# An antibody against a GIY-YIG domain protein from Xanthobacteraceae

An arginine sits on a strand of this GIY-YIG domain-containing protein, with a lysine on one side and leucines on the other. The starting antibody Fv covers this meeting of charged and nonpolar surfaces. All structures and binding effects described here are computed, so they may be mistaken.

Target: MSDSSELPCPWSAYLVECGDGSLYCGVAIDVERRMRDHATPKGARYVRGHGGVKRLLWSRPFASRGAALRAELRIKALPRRAKLDLAATGAMPGGWPE

Starting antibody: VH: EVKLEESGGGLVQPGGSMKLSCAASGFTFRYFNMDWVRQSPEKGLEWVAEIKASFLGGAIHYAESVKGRFTVSRDDSKSSVYLQMNSLRAEDTGIYYCSGPVMFYWGQGTLVTVSA VL: QVVLTQSPGIMSASPGEKVTITCSASSSVRSIYWFQQKPGTSPKLWIYSTSNLLSGVPARFRGSGSGTSYSLTISRMEAEDAATYYCQQDDSLPKTFGGGTKLEIK

The predicted pose of the binder on its target:
Amino acid sequence: MSDSSELPCPWSAYLVECGDGSLYCGVAIDVERRMRDHATPKGARYVRGHGGVKRLLWSRPFASRGAALRAELRIKALPRRAKLDLAATGAMPGGWPE
Amino acid sequence: EVKLEESGGGLVQPGGSMKLSCAASGFTFRYFNMDWVRQSPEKGLEWVAEIKASFLGGAIHYAESVKGRFTVSRDDSKSSVYLQMNSLRAEDTGIYYCSGPVMFYWGQGTLVTVSA
Amino acid sequence: QVVLTQSPGIMSASPGEKVTITCSASSSVRSIYWFQQKPGTSPKLWIYSTSNLLSGVPARFRGSGSGTSYSLTISRMEAEDAATYYCQQDDSLPKTFGGGTKLEIK
Repeated sequence: MSDSSELPCPWSAYLVECGDGSLYCGVAIDVERRMRDHATPKGARYVRGHGGVKRLLWSRPFASRGAALRAELRIKALPRRAKLDLAATGAMPGGWPE
Repeated sequence: EVKLEESGGGLVQPGGSMKLSCAASGFTFRYFNMDWVRQSPEKGLEWVAEIKASFLGGAIHYAESVKGRFTVSRDDSKSSVYLQMNSLRAEDTGIYYCSGPVMFYWGQGTLVTVSA
Repeated sequence: QVVLTQSPGIMSASPGEKVTITCSASSSVRSIYWFQQKPGTSPKLWIYSTSNLLSGVPARFRGSGSGTSYSLTISRMEAEDAATYYCQQDDSLPKTFGGGTKLEIK
């Protein structure tokens, strides 16, 4: 949203560093609750298999579930270096899917 | 380019108070957690506090040595994080840095000297 | 709290020498981070999550380790590598730094 409107957006995309240093991307309505879920069987198998959540590197809300899912796909396609650049600046090459 | 700029340091007597500011630019500040870290010759680098992004709940964590005396806050509309320091002690002397996202960037620091 | 002990505290190395700096943790951590600091400047994140070099960090740097034992290695010392290096953990609060290793060229 280019005009900074206060539209509600229940869905966010996020990027997590796992305990073994691998990176995991997902979507959630409540990112902090999802981080806690990753410490339980409700969490992603990938995260549990890679040492759990070490820290949340990046997240942001999107205007819709669809936008968050498209962002997730874009993030997952990034090589590791680009994922870390995203964590450092919040910028996506080519902009965010709208 | 990411830029963090601390200000507000100076000389203060023991028991005094001081408020530090950190202005951020070059990234979407409201999405990121921020840290305060200090450095002195005696203790080296010492983590002081973390404040999480507001949309993540805004949780704040402090080092035990400053808990109860220091308060972190943020103002997302000004892309700024603050450190209110009360009941200052000689051992609080040092260079105070703000740092983030995820400690990828550090400001140049602001010197705090607590001396009688 | 996790105490990080760096060794050595100070060292010198000639150009071309291999340098190894160690960071020992008082209890197991999942990963550590390395920072480089030159005189008059603030620390810079250099190696994250044990072994991953930041953009712009020369390939001669390498990080390794697990559990309680971690290291930063420079395969061939260069003059611009002279700096103080700090390790850091954030697996548990409080986040903690090592005491630093001052690396000098000679």

Numbering is sequential along each chain. Antibody residues are marked heavy-chain or light-chain, and unmarked residues are the target's. Each design is built on and compared with the baseline, the best so far.

## 1. Light-chain Tyr33Val and Asp91Ala

Light-chain Tyr33 hydrogen-bonds to Glu17 and Arg55 and lies against the arginine, while light-chain Asp91 grazes Lys54. The mutant is far less likely to bind, by the model, and cannot be placed reliably. Valine's lack of reach and of a hydroxyl is a plausible cause, though lost negative charge may contribute.

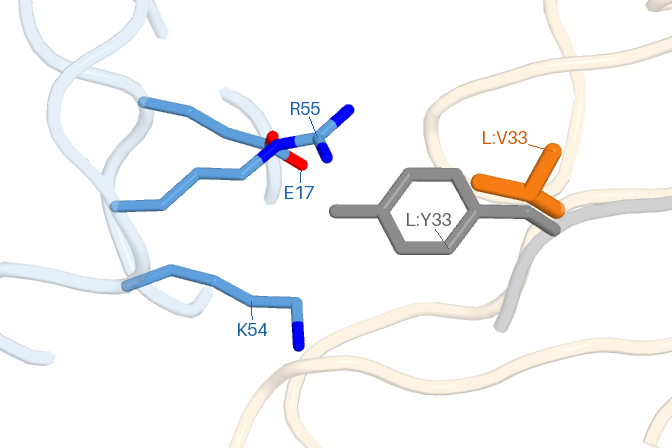
Light-chain Tyr33Val overlaid on the earlier pose near Glu17, Lys54 and Arg55, with the old side chain gray, the new orange and target residues blue. In every panel, a dashed line is a polar contact in that particular model; the description keeps to bonds found in a majority of the models.

## 2. Heavy-chain Tyr31Leu and light-chain Asn52Thr

Heavy-chain Tyr31 rests on Arg60 and Pro61, and light-chain Asn52 hydrogen-bonds to Arg80. Predicted affinity is higher, and this design becomes the baseline. The leucine occupies a different patch, formed by Val31, Glu32 and Leu56, while the threonine meets Arg81 and Leu84. Both may supply better nonpolar packing, but their contributions cannot be separated.

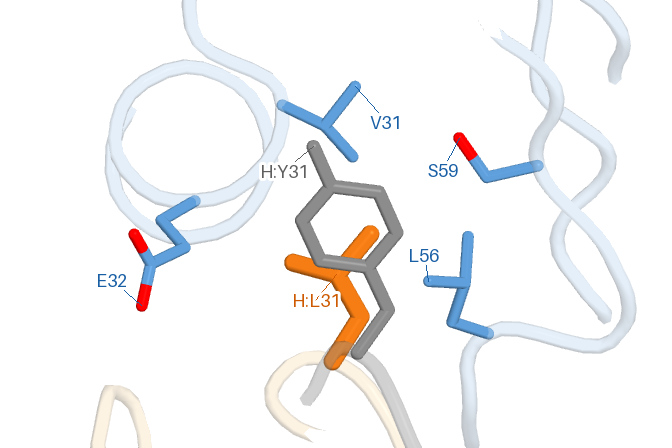
Heavy-chain Tyr31Leu near Val31, Glu32 and Leu56, with the old binder overlaid on the new pose.

## 3. Heavy-chain Thr28Ser and Tyr105Gly

Heavy-chain Thr28 has no lasting contact. Heavy-chain Tyr105 covers Ala88 and hydrogen-bonds to the backbone there and at Thr89. Predicted binding is reduced. Neither replacement engages the target, and although heavy-chain Met103 reaches Ala88, contacts with Arg55, Leu57 and Trp58 are lost elsewhere. Removing the ring probably loosens this edge of the interface.

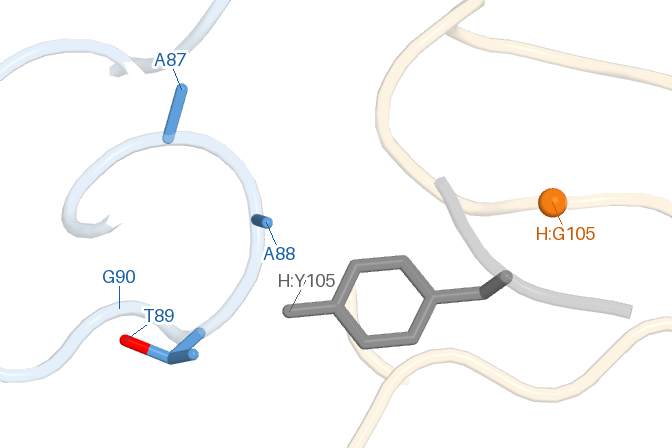
Heavy-chain Tyr105Gly beside Ala88 and Thr89.

## 4. Light-chain Tyr48Asn and Ser55His

Light-chain Tyr48, a framework residue, hydrogen-bonds to Glu17 and Arg55 and touches Leu84. Light-chain Ser55 sits against Asp85, making a backbone hydrogen bond. By the model, this design is less likely to bind. The asparagine only brushes Leu84, and the histidine Asp85 and Thr89. Links to Arg81 and Lys54 also disappear, suggesting a less snug light chain.

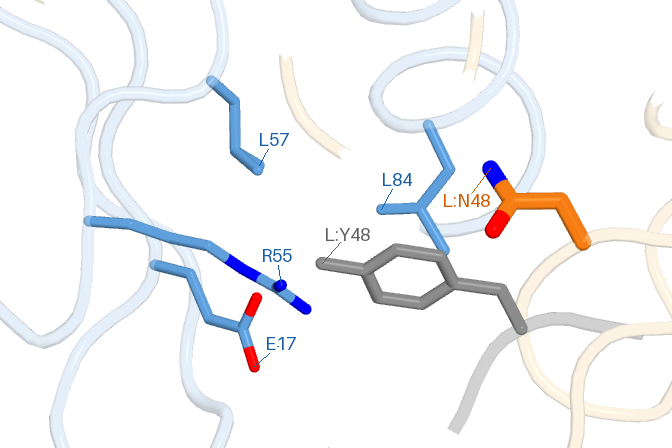
Light-chain Tyr48Asn near Glu17, Arg55 and Leu84.

## 5. Heavy-chain Leu31Phe and Val102Asp

Heavy-chain Leu31 fits against Val31, Glu32 and Leu56, and heavy-chain Val102 against Arg55 and Leu57. Predicted affinity falls sharply, leaving no dependable complex. Burying a carboxylate against Leu57 could cost more than nearby Arg55 repays, and phenylalanine may crowd the leucine's patch.

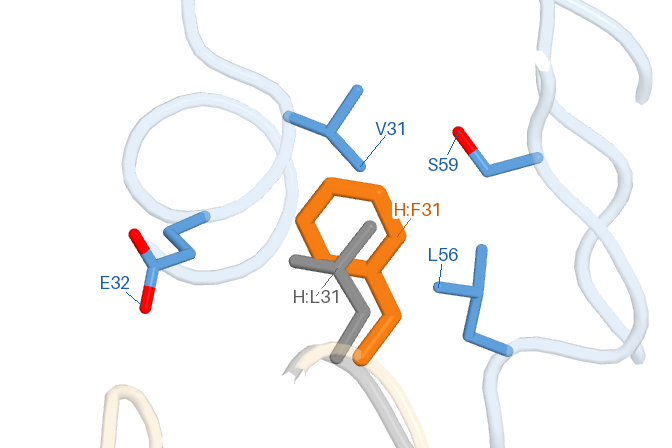
Heavy-chain Leu31Phe overlaid on the earlier pose near Val31, Glu32 and Leu56.

## 6. Heavy-chain Thr28Ser and Phe55Val

Heavy-chain Thr28 is clear of the target, whereas heavy-chain Phe55 leans on Met35. The pair lowers predicted affinity. The serine stays clear, the valine touches Glu32 instead, and light-chain Tyr48 loses its bond to Arg55. Valine is probably too short to replace the favorable contact between ring and methionine.

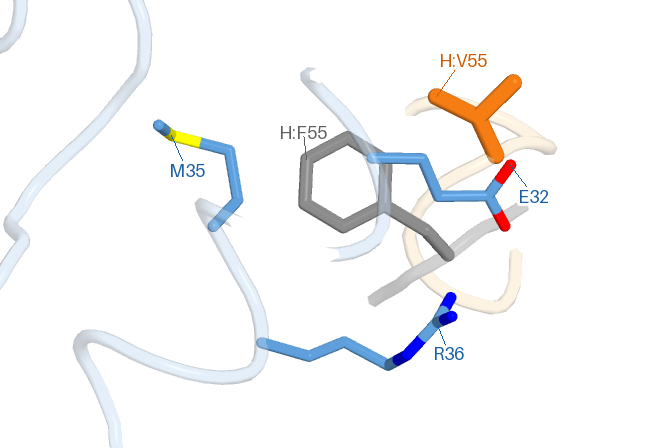
Heavy-chain Phe55Val near Glu32, Met35 and Arg36.

## 7. Light-chain Ser55Asp and Asp90Gln

Light-chain Ser55 adjoins Asp85, and light-chain Asp90 forms salt bridges with Lys54 and Arg55. Predicted binding is greatly reduced, and the model finds no convincing arrangement. Electrostatics could explain either mutation's part, since one puts an acid beside an acid and the other withdraws an acid from a basic patch.

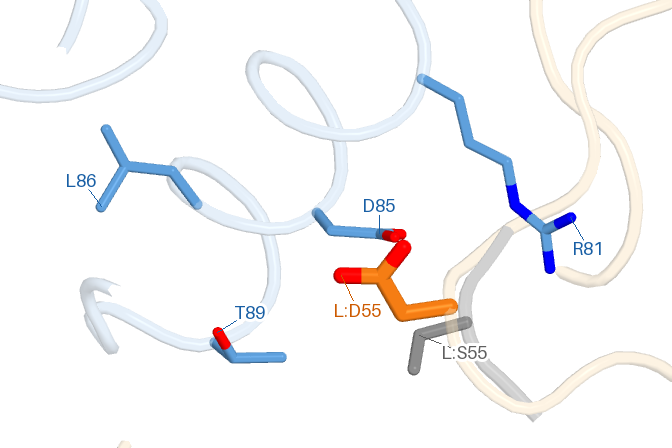
Light-chain Ser55Asp overlaid on the earlier pose near Arg81 and Asp85.

## 8. Heavy-chain Phe104Ile and light-chain Tyr48Ser

Heavy-chain Phe104 covers Ala87 and Ala88, while light-chain Tyr48 spans Glu17, Arg55 and Leu84. Predicted binding is essentially unchanged, and the baseline stays. Isoleucine keeps Ala88, but serine makes no lasting contact. Heavy-chain Ser54 and Phe55 gain contacts with Arg36, perhaps offsetting losses at Leu57 and Trp58. The tyrosine is evidently dispensable here, so its removal alone may not explain design 4.

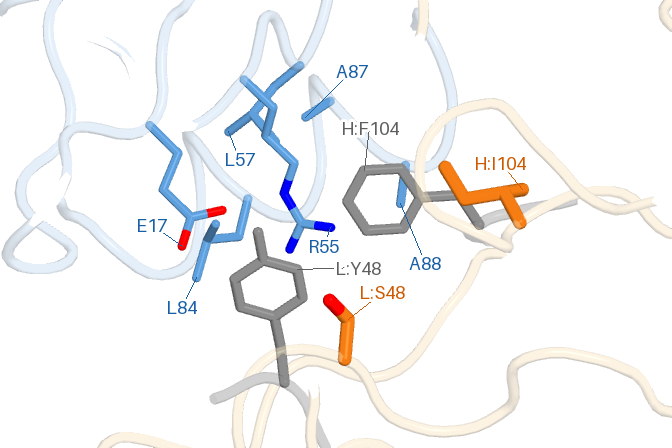
Light-chain Tyr48Ser and heavy-chain Phe104Ile near Glu17, Arg55, Leu84 and Ala88.

## 9. Heavy-chain Thr28Ile and Phe104Tyr

Heavy-chain Thr28 makes no regular contact, and heavy-chain Phe104 lies over Ala87 and Ala88. Predicted affinity is lower. The isoleucine finds no partner and the tyrosine keeps both alanines, while heavy-chain Phe32 loses Trp58. An unpaired hydroxyl might be costly, but the contacts offer no clear explanation.

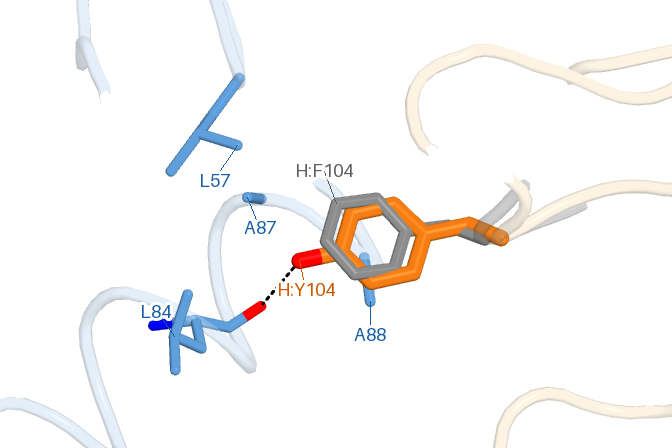
Heavy-chain Phe104Tyr beside Ala87 and Ala88.

## 10. Heavy-chain Phe104Trp and light-chain Thr52Trp

Heavy-chain Phe104 touches Ala87 and Ala88, and light-chain Thr52 touches Arg81 and Leu84. With both enlarged, the antibody is less likely to bind, by the model. Yet the tryptophans keep those partners, the first adding Leu84 and the second Arg80. Light-chain Tyr48 loses its bond to Arg55, so the bulk may disturb the fit despite covering more surface.

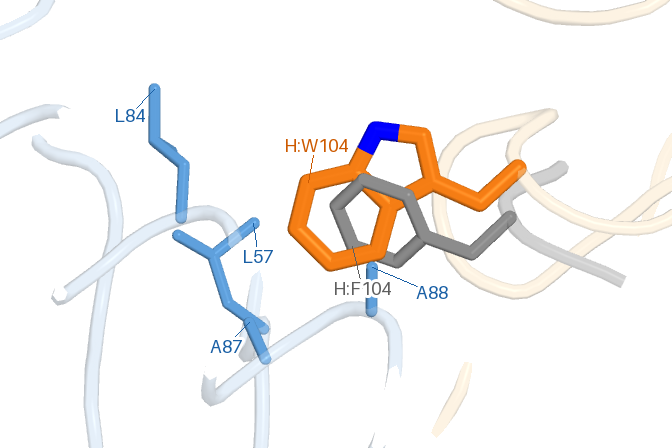
Heavy-chain Phe104Trp near Leu84, Ala87 and Ala88.

## 11. Heavy-chain Phe104Trp and light-chain Asp90Trp

These mutations replace the ring over Ala87 and Ala88 and the carboxylate paired with Lys54 and Arg55. Predicted affinity is far lower, with no trustworthy placement. Because heavy-chain Trp104 still allows a complex in design 10, suspicion falls mainly on light-chain Trp90, which is bulky and uncharged.

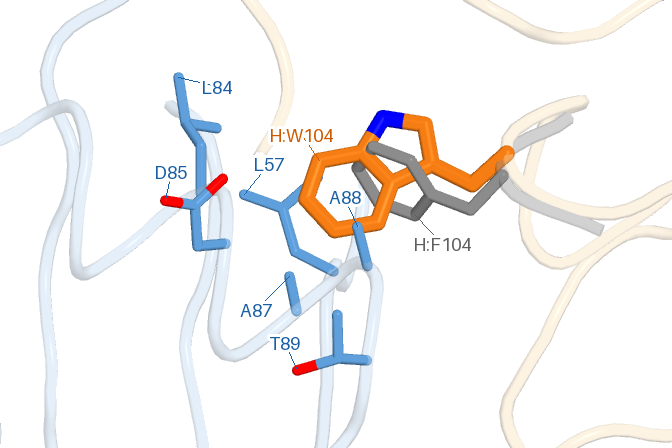
Heavy-chain Phe104Trp overlaid on the earlier pose near Leu84, Ala87 and Ala88.

## 12. Heavy-chain Arg30Gly and light-chain Asp90Ser

Heavy-chain Arg30 forms a salt bridge with Glu32, as light-chain Asp90 does with Lys54 and Arg55. The model rates this design much less likely to bind and cannot settle its position. The likely cause is lost charge pairing on both chains, with replacements too small to compensate.

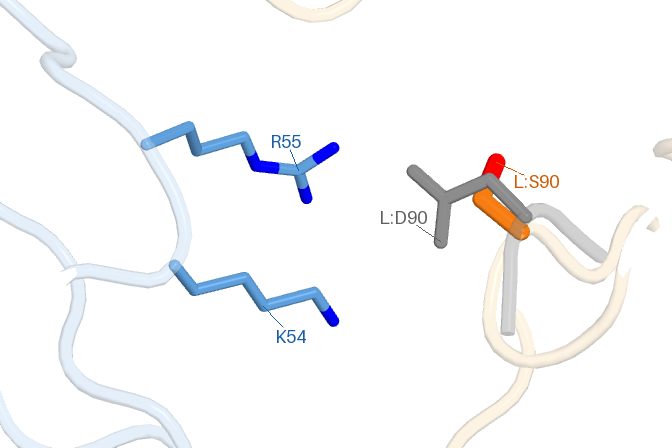
Light-chain Asp90Ser beside Lys54 and Arg55.

## 13. Heavy-chain Arg30Leu and light-chain Asp90Asn

The same partners of Glu32 and of Lys54 and Arg55 now become leucine and asparagine. Predicted binding is reduced, though a complex persists. Leucine lies against Glu32, asparagine skims the basic pair, and heavy-chain Ser54 and Phe55 reach Arg36. Preserving some shape probably softens the loss of charge, compared with design 12.

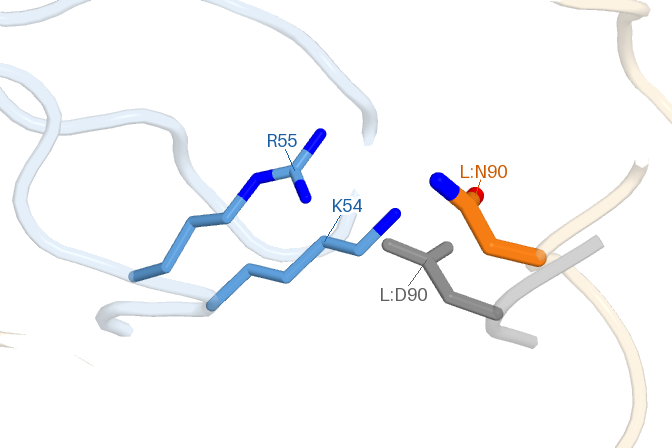
Light-chain Asp90Asn beside Lys54 and Arg55.

## 14. Heavy-chain Gly57Asn and light-chain Ser31Arg

Neither heavy-chain Gly57 nor light-chain Ser31 consistently touches the target. Predicted binding is improved, and both mutations join the baseline. The asparagine grazes Arg36, while the arginine lies near Lys54, where like charges should repel. Heavy-chain Ser54 gains a backbone hydrogen bond to Arg36, and heavy-chain Phe55 adds Arg36 and Val53. Better seating of that loop may help, but similar contacts arise without improvement in designs 4, 8 and 13, so the cause is uncertain.

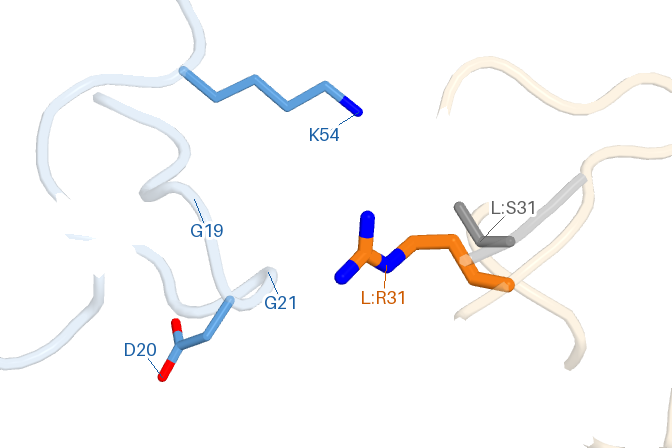
Light-chain Ser31Arg near Gly19, Asp20 and Lys54.

## 15. Heavy-chain Phe55Trp and light-chain Val29Leu

Heavy-chain Phe55 now nestles among Met35, Arg36, Val53 and Leu56, while light-chain Val29 has no regular partner. Predicted affinity drops steeply, and no reliable complex emerges. Tryptophan may overfill the space, although the leucine could also distort its own loop.

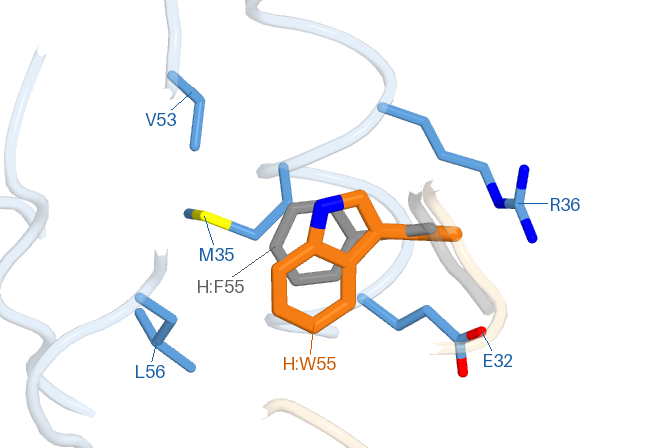
Heavy-chain Phe55Trp overlaid on the earlier pose near Met35, Arg36, Val53 and Leu56.

## 16. Heavy-chain Phe55Trp and light-chain Ser92Val

The ring between Met35 and Leu56 is enlarged again, alongside a mutation of light-chain Ser92, which lacks a lasting contact. Binding is far less likely, by the model, and the position is unresolved. The same result with a different companion points toward the tryptophan.

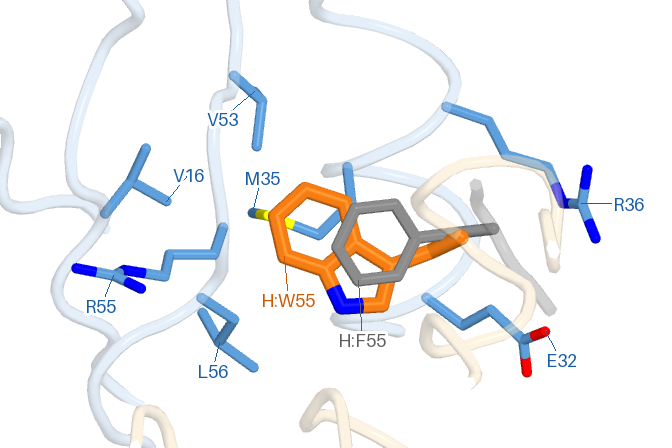
Heavy-chain Phe55Trp overlaid on the earlier pose near Met35, Val53 and Leu56.

## 17. Heavy-chain Ser54Arg and Phe55Trp

Heavy-chain Ser54 hydrogen-bonds to Glu32 and, through a backbone bond, to Arg36, which heavy-chain Phe55 also touches. Predicted binding is severely reduced, again without a credible complex. Arginine might crowd or repel Arg36, but the recurring tryptophan could suffice as an explanation.

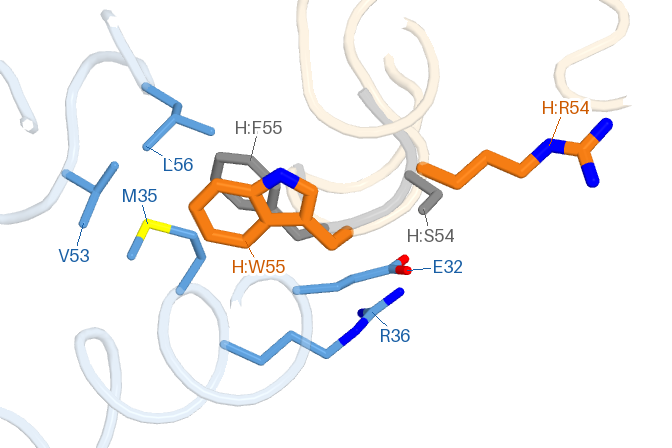
Heavy-chain Ser54Arg and Phe55Trp overlaid on the earlier pose near Glu32, Met35 and Arg36.

## The resulting antibody

Design 14 is the best overall, carrying heavy-chain Tyr31Leu and Gly57Asn with light-chain Ser31Arg and Asn52Thr. Its predicted affinity is far higher than the starting antibody's, and its interface is modelled with confidence.

Final antibody: VH: EVKLEESGGGLVQPGGSMKLSCAASGFTFRLFNMDWVRQSPEKGLEWVAEIKASFLNGAIHYAESVKGRFTVSRDDSKSSVYLQMNSLRAEDTGIYYCSGPVMFYWGQGTLVTVSA VL: QVVLTQSPGIMSASPGEKVTITCSASSSVRRIYWFQQKPGTSPKLWIYSTSTLLSGVPARFRGSGSGTSYSLTISRMEAEDAATYYCQQDDSLPKTFGGGTKLEIK

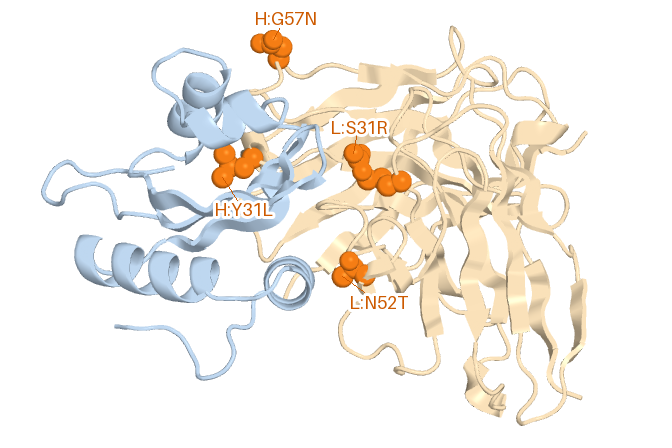
The final complex, with the target pale blue, the binder pale orange and side chains that differ from the start as orange spheres.

## What this target wants

The predictions favor matched charges around closely fitted nonpolar contacts, with the caution that mutations were always tested in pairs. Lys54 and Arg55 call for an acid at light-chain position 90, where every neutral replacement accompanies lower predicted affinity. Tyrosine at light-chain position 33 adds a hydrogen bond to Arg55, and Glu32 is served by heavy-chain Arg30 and Ser54.

On the heavy chain, the model favors leucine at 31 against Val31 and Leu56, phenylalanine at 55 against Met35 and Val53, valine at 102 against Leu57, and phenylalanine at 104 and tyrosine at 105 over Ala88. Small residues at light-chain positions 52 and 55 suit the helix bearing Arg81, Leu84 and Asp85.

The predictions argue against acids facing Leu57 or Asp85, against stripping the salt bridges, and against added bulk at filled positions, above all tryptophan at heavy-chain position 55.